# Side-chain shape and polarity at a nanobody interface with a JAB domain-containing protein

The site considered here, on a JAB domain-containing protein, poses a mixed chemical problem. A helix presents small apolar side chains among charged ones, a neighbouring strand offers backbone polar groups, and a loop carries methionine, proline and phenylalanine. A binder must cover this uneven surface while compensating for any water it strips from polar atoms.

The target sequence is: MTVHRRTPLPTATARGQLLVAEQILAPTTRSLRASFGPDGPHEGLVLWLGRTVGSTTLAVSVVCPPARTGRGYVLLDEHAVALAARAARSYGLGVVAQVHSHPGRDTRHSDGDDHLVLMPFPDMFSLVVADYGQGDLHPSRGAGLHQYQDGQWVQVIDDDAMTVVPSSPAHANTIGSAQLT

The starting binder is a nanobody (VHH) of 124 residues: AVQLQASGGGFVQPGGSLRLSCAASGFTSSINVMGWFRQAPGKEREFVSYIQLSSGSTYYEDSVKGRFTISRDNSKNTVYLQMNSLRAEDTATYYCAAASSPLLLLDQSPKVYWGQGTQVTVSS

Computed backbone of the complex, before any changes:
């Protein structure tokens, strides 16, 4: 259950905030839970697509690049990264976060997790989900939120750095009136 | 400010070779990858190749793999694109680019720095 690290994982408050459109949560969970092989469940991975405006990062879409997976790892090579970048560009978006699962409840970055995306960029987010994707996606309920700060990944200590944004216009209309029926 | 100066374009017959150069100035410690894109008339700008400046690791678009070679000088201020076995479809304006990661370069993020283009024309 304990992740492998040669040095302690540093901690910090987030630089800016991460807003996540509610619609991408279920597809994220389904993709993570679908990862397995002949030997049972595997770690899964998706990338969240969006944009950063000022200090606010908005995640609005999800892609599932081809990944090398196992019971205790998930890795992207240059080709998988290139496919994800091209998909993001075709939507007018960029990759803003990596989201992957761990076998157990320890959702801290391992040494291997620090290199999931070949070379992370400043202020990029990373979310780790417990129990092969069965855990909750929110940091206040067991997920591990990380950010790339000053050349290293840090564990984000403020749970409210990530906010799920309700985003159903049909739900808003349904809640506010009977105009649908 | 990061500035990129591309050179080495020209006219060449099919099967010929050209070497492009991109000299960089104003580098910050956050620039980790340089590469090449190209744009033919009426087409979108497309990825050609990149090199990670620290490791020397390279990546190529499938259509140029085996024919083009990206490299860097010892100072890491200049990258080169050796283009061999040139074909008519390689005719384009070639642009040098720099970014903090391959992901930003490949998704053509607004954080990518671009040089001016250099024209390559392959014609019989």
């Amino acid at each position: 259950m304990t992740v492998h690290r040669r040095t302690p994982l540093p901690t910090a408050t987030a630089r800016g905030q991460l807003l996540v459109a509610e619609q991408i949560l279920a597809p994220t969970t389904r993709s993570l839970r679908a990862s397995f092989g002949p030997d049972g469940p595997h770690e899964g991975l998706v990338l969240w697509l969006g944009r950063t405006v000022g200090s606010t990062t908005l995640a609005v879409s999800v892609v599932c690049p081809p990944a090398r997976t196992g019971r205790g790892y998930v890795l992207l090579d240059e080709h998988a990264v290139a496919l994800a970048a091209r998909a993001a560009r075709s939507y007018g978006l960029g990759v803003v976060a990596q989201v992957h699962s761990h076998p157990g409840r320890d959702t801290r970055h391992s040494d291997g997790d620090d290199h999931l995306v070949l070379m992370p960029f400043p202020d990029m987010f990373s979310l780790v989900v417990a129990d092969y994707g069965q855990g909750d996606l929110h940091p206040s309920r067991g997920a591990g939120l990380h950010q790339y700060q000053d050349g290293q990944w840090v564990q984000v200590i403020d749970d409210d750095a990530m906010t799920v944004v309700p985003s159903s216009p049909a739900h808003a209309n349904t809640i506010g009136s009977a105009q649908l029926t | 400010a990061v500035q990129l100066q591309a050179s080495g374009g020209g006219f060449v017959q099919p099967g010929g070779s050209l070497r492009l150069s991109c000299a960089a100035s104003g580098f910050t410690s956050s620039i980790n990858v340089m590469g090449w894109f190209r744009q033919a008339p009426g087409k979108e700008r497309e990825f050609v190749s990149y090199i990670q400046l620290s490791s020397g690791s390279t990546y190529y678009e499938d259509s140029v793999k085996g024919r083009f070679t990206i490299s860097r000088d010892n100072s890491k201020n200049t990258v080169y694109l050796q283009m061999n076995s040139l074909r008519a479809e390689d005719t384009a304006t070639y642009y040098c680019a720099a970014a903090s990661s391959p992901l930003l370069l490949l998704d053509q993020s607004p954080k990518v720095y671009w040089g001016q283009g250099t024209q390559v024309t392959v014609s019989s």

Residues are numbered sequentially along each chain, not by an antibody scheme. All structures and binding outcomes are computed predictions, with nothing measured in the laboratory.

In the starting model, the binder's CDR3 spans the target from M119 and F121 in the loop to V81, A82, A85 and R89 on the helix. Y59 of CDR2 also meets the helix, while framework residues E44 and E61 form salt bridges with target R89 and R86, respectively. Each trial makes one change to the running best, initially the starting design.

## CDR3 along the helix and strand

In silico, the Q108→Y variant's affinity is on par with the running best. The binder's glutamine both rests against target R89 and hydrogen-bonds to it, whereas tyrosine keeps only the packing. Elsewhere, binder Q52 reaches target M119, and binder S101 trades its packing on M119 for a hydrogen bond to that residue's backbone. The lost bond may be unimportant or offset by these shifts. Q108 stays.

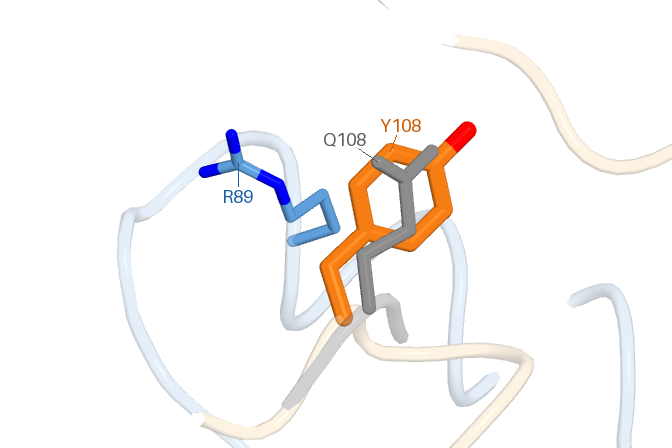
The Q108→Y change beside target R89, with the old side chain in gray, the new one in orange and the target in blue. Dashes in these pictures mark polar contacts in a single prediction; the discussion ignores those that don't recur across predictions.

For L106→I, the predicted call is better. Leucine touches target A82, while isoleucine covers both A82 and A85, suggesting that its branching suits this shallow stretch of helix in the present context. The shifts around target M119 seen in the preceding trial recur, although they bring no net gain there. I106 is carried forward.

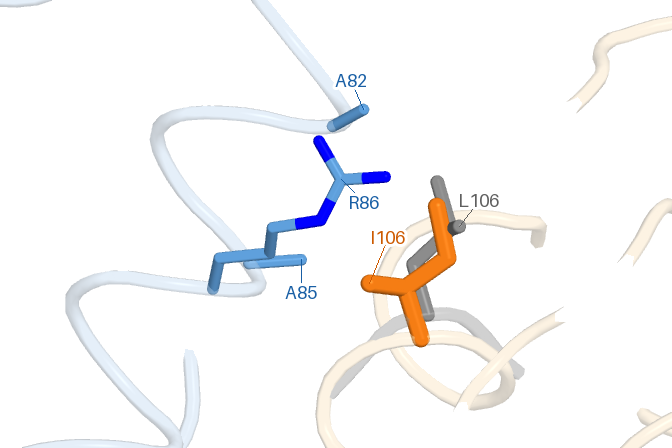
The L106→I change with target A82, A85 and R86.

Built from the running best, the D107→M variant is predicted to be the stronger binder. Aspartate contacts target A85 and, in this background, hydrogen-bonds to the backbone of V95. Methionine gives up that bond but lies across target A85, G94 and V95, and its own backbone hydrogen-bonds to R89. A flexible apolar chain plausibly fills the space between helix and strand without the cost of desolvating a carboxylate. M107 joins I106 in the running best.

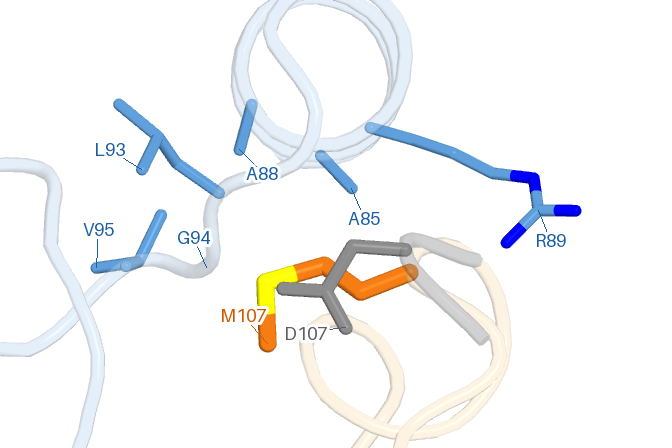
The D107→M change with target A85, A88, R89, L93, G94 and V95.

With M107→I, computed affinity falls far below the running best. The variant has no reliable placement on the target, so nothing can be compared with methionine's contacts to the helix and strand. Hydrophobicity alone appears insufficient, perhaps because the shorter, β-branched isoleucine cannot follow the same path. M107 is kept.

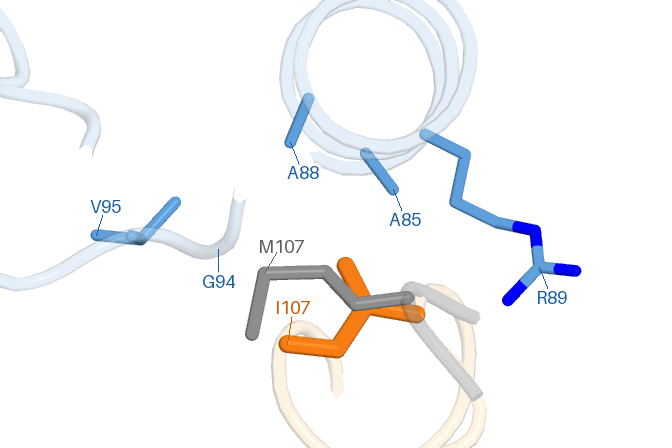
The M107→I change with target A85, A88, R89, G94 and V95.

## Contacts across the helix and loop

For P102→V, the predicted call is far worse. The binder's proline sits against target M119, whereas the valine variant yields no trustworthy bound structure. The two residues are similar in size, so the loss may reflect the restraint that the proline ring places on the CDR3 backbone.

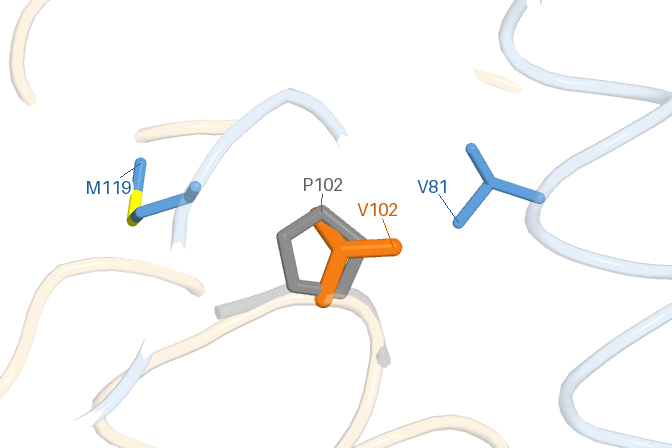
The P102→V change with target V81 and M119.

The Y59→H variant, made from the same running best, is modelled as a much weaker binder. In CDR2, tyrosine lies over target E78, H79 and A82 and hydrogen-bonds to H79. With histidine, the binding mode becomes uncertain. The smaller, more polar ring probably cannot supply both that coverage and the reach of the phenolic hydroxyl.

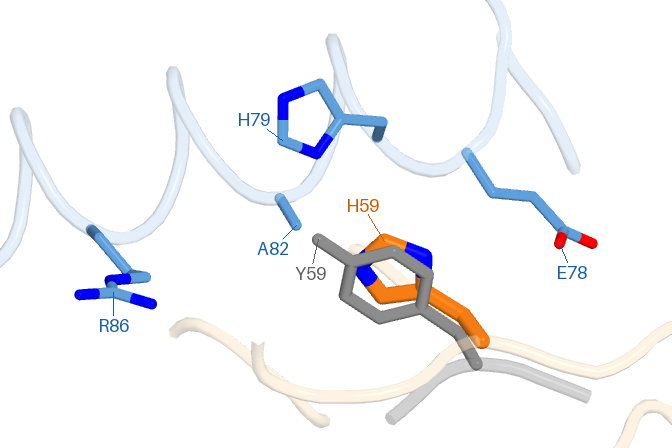
The Y59→H change with target E78, H79, A82 and R86.

In silico, the affinity of the L103→Y variant declines steeply. Leucine nestles among target V81, A85, V95, V117 and F121, an apolar pocket where helix, strand and loop converge. The tyrosine variant cannot be positioned with confidence. A rigid ring tipped with a hydroxyl is plausibly the wrong shape and polarity for this space.

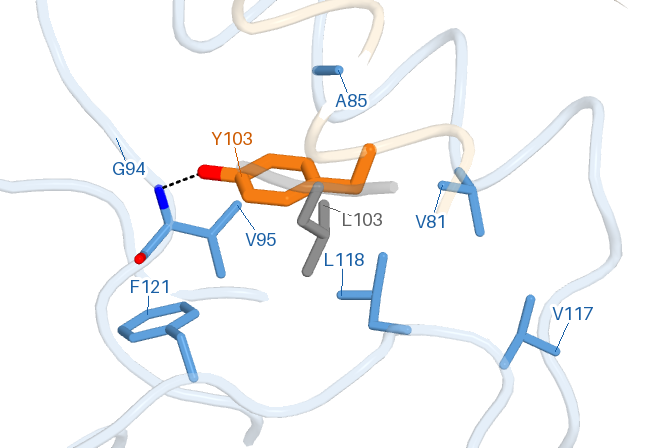
The L103→Y change with target V81, A85, G94, V95, V117, L118 and F121.

For P102→L, the computed verdict is far worse. Proline's contact with target M119 again gives way to an unresolved complex. Since a larger aliphatic side chain fares like valine, the shape that proline gives CDR3 seems more important than additional apolar surface. None of the changes at positions 59, 102 and 103 is adopted.

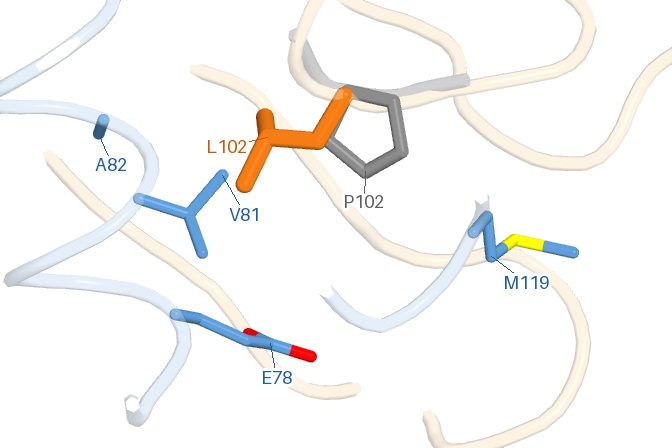
The P102→L change with target E78, V81, A82 and M119.

## The target loop from M119 to P122

Built from the running best, the S100→L variant is expected to bind neither more strongly nor more weakly. Serine in CDR3 only grazes target M119 through P122, while leucine makes a definite contact with P122. That contact brings no evident benefit, perhaps because it lies at the exposed rim of the interface. S100 is retained.

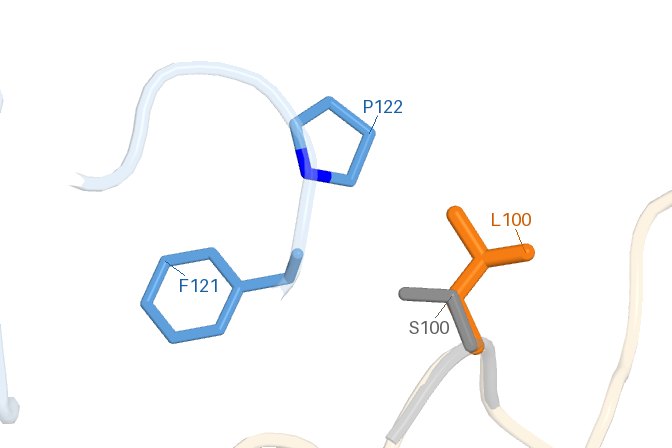
The S100→L change with target F121 and P122.

With S101→L, predicted affinity drops sharply relative to the running best. Serine lies directly against target M119, and the leucine variant finds no convincing bound arrangement. Position 101 may have less room for bulk than its neighbour, or may depend on the serine hydroxyl.

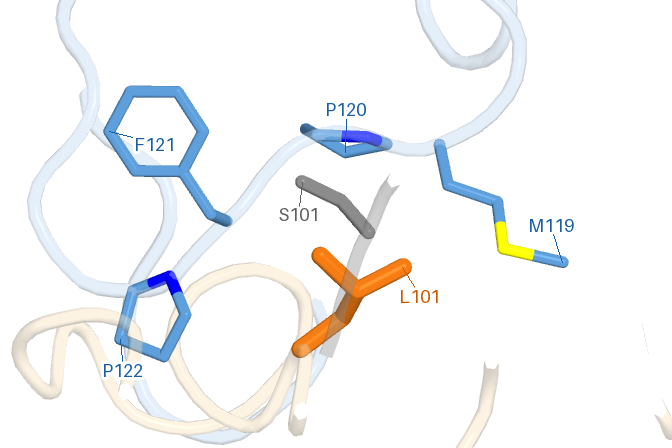
The S101→L variant laid onto the earlier design's pose, with target M119, P120, F121 and P122.

For L104→Y, the predicted call is far worse. This CDR3 leucine leans on target F121. Tyrosine could in principle stack with that ring, but the variant's placement is too uncertain to show any such interaction. A compact aliphatic partner seems to suit F121 better.

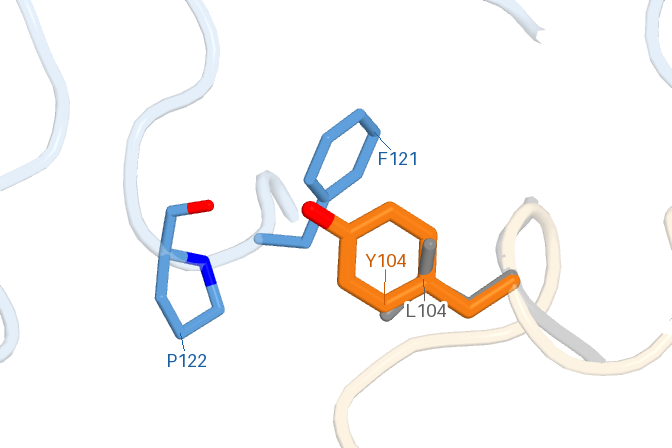
The L104→Y variant superposed on the earlier design's pose, with target F121 and P122.

The Q52→L variant, a change in CDR2, is predicted to be much the weaker binder. Both glutamine and leucine touch target M119, so the contacts do not explain the loss. An apolar neighbour on the target is evidently no guarantee that an apolar replacement will help.

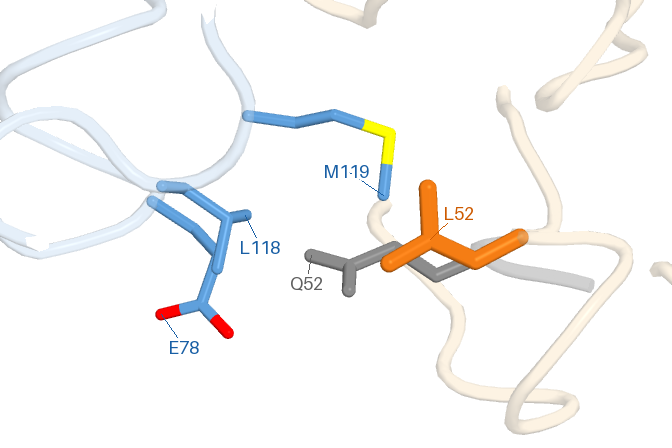
The Q52→L change with target E78, L118 and M119.

In silico, S101→R lowers affinity greatly. Serine's contact with target M119 is replaced by no dependable binding geometry. Arginine and leucine differ in charge but both are much larger than serine, which points to crowding as a shared cause. The running best still carries only L106→I + D107→M.

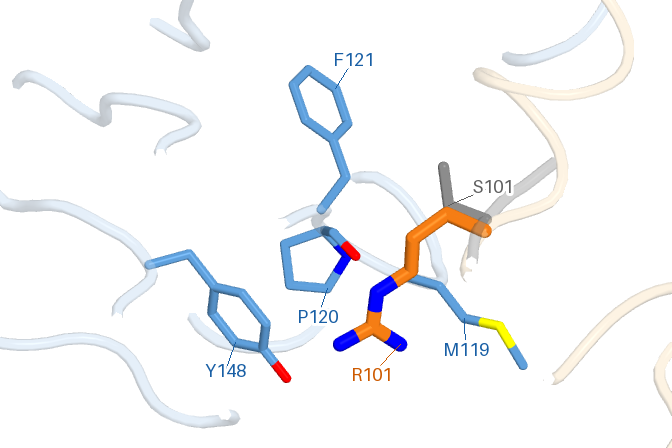
The S101→R variant laid onto the earlier design's pose, with target M119, P120, F121 and Y148.

## CDR3 around target V81

For I106→L, which restores the starting residue, the predicted call is better. Isoleucine contacts target A82 and A85, whereas leucine now contacts V81 and A82. Binder L103 meanwhile loses touch with target V117. The preference at position 106 thus reverses when its neighbour is methionine instead of aspartate, possibly because M107 already covers A85 well and leucine is more useful toward V81. L106 is carried forward.

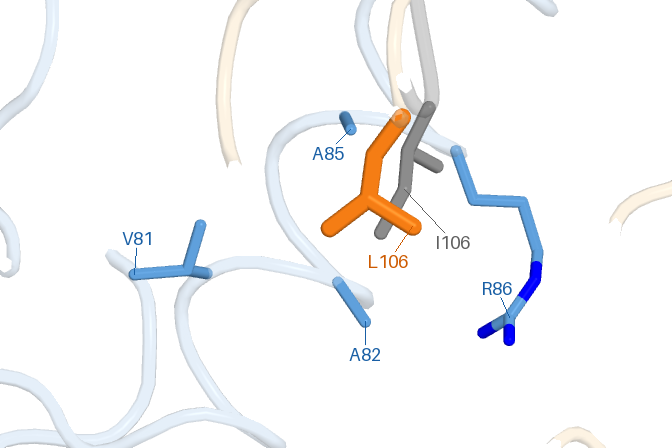
The I106→L change with target V81, A82, A85 and R86.

The P102→V variant, now built on the running best with L106, is predicted to be the weaker binder. Here valine keeps proline's contact with target M119, and binder V33 gains one with the same residue. The decline is plain, though less severe than before. Its persistence despite retained packing supports a conformational role for proline, which stays.

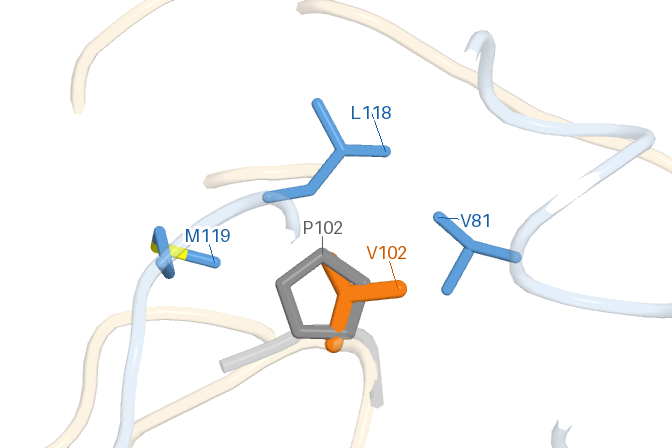
The P102→V change with target V81, L118 and M119.

With L103→I, computed affinity declines greatly relative to the running best. Isoleucine keeps leucine's contacts with target V81, V95 and F121 and adds V117, so the contacts alone do not account for the result. Branching next to the backbone may strain CDR3 or spoil the fit within the pocket. L103 is retained.

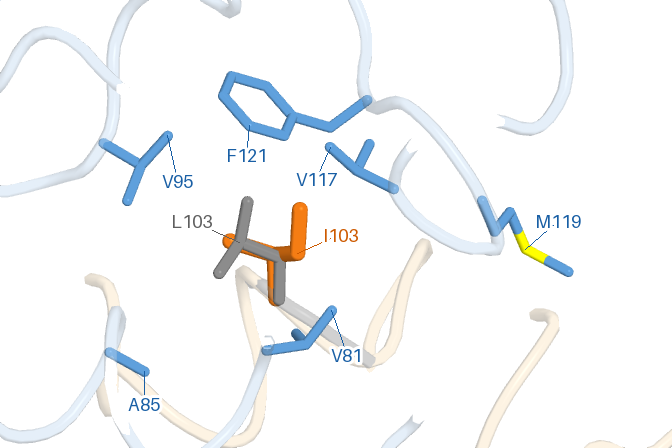
The L103→I change with target V81, A85, V95, V117, M119 and F121.

## The interface as a whole

The overall best design is the one produced by the I106→L trial: AVQLQASGGGFVQPGGSLRLSCAASGFTSSINVMGWFRQAPGKEREFVSYIQLSSGSTYYEDSVKGRFTISRDNSKNTVYLQMNSLRAEDTATYYCAAASSPLLLLMQSPKVYWGQGTQVTVSS

Because the two changes at position 106 cancel, it differs from the start only by D107→M. That single change gives far better predicted binding, although the modelled interface carries only moderate confidence.

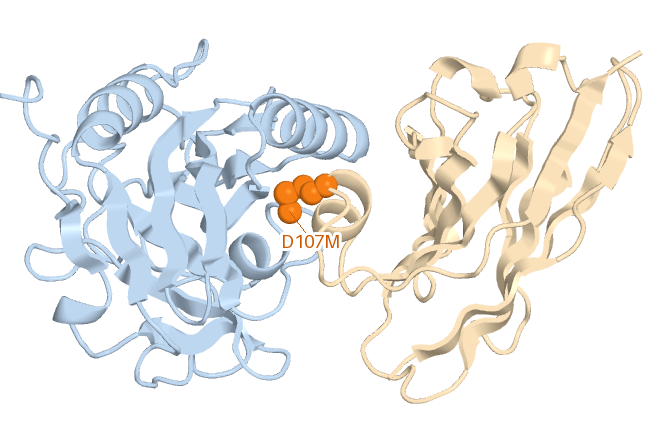
The whole final complex, with the target in pale blue, the binder in pale orange and the changed side chain, M107, as orange spheres.

The predictions favor a CDR3 with apolar side chains of particular shapes. Position 107 does best with long, flexible methionine reaching target A85, G94 and V95. Leucine is preferred at 103 among target V81, V95 and F121, at 104 against F121, and, when M107 is present, at 106 over V81 and A82. Around target M119, the models favor a small serine at binder position 101, proline at 102 and glutamine at 52. Binder Y59 supplies an aromatic surface and a hydrogen bond at the helix.

Positions 100 and 108 tolerate the larger residues tried, without predicted gain. The changes to avoid are bulk at 101, tyrosine at 103 or 104, isoleucine at 103 or 107, histidine at 59, leucine at 52, and valine or leucine in place of P102. Across this site, predicted binding depends more on the fit of each side chain among its neighbours than on added hydrophobicity or extra contacts.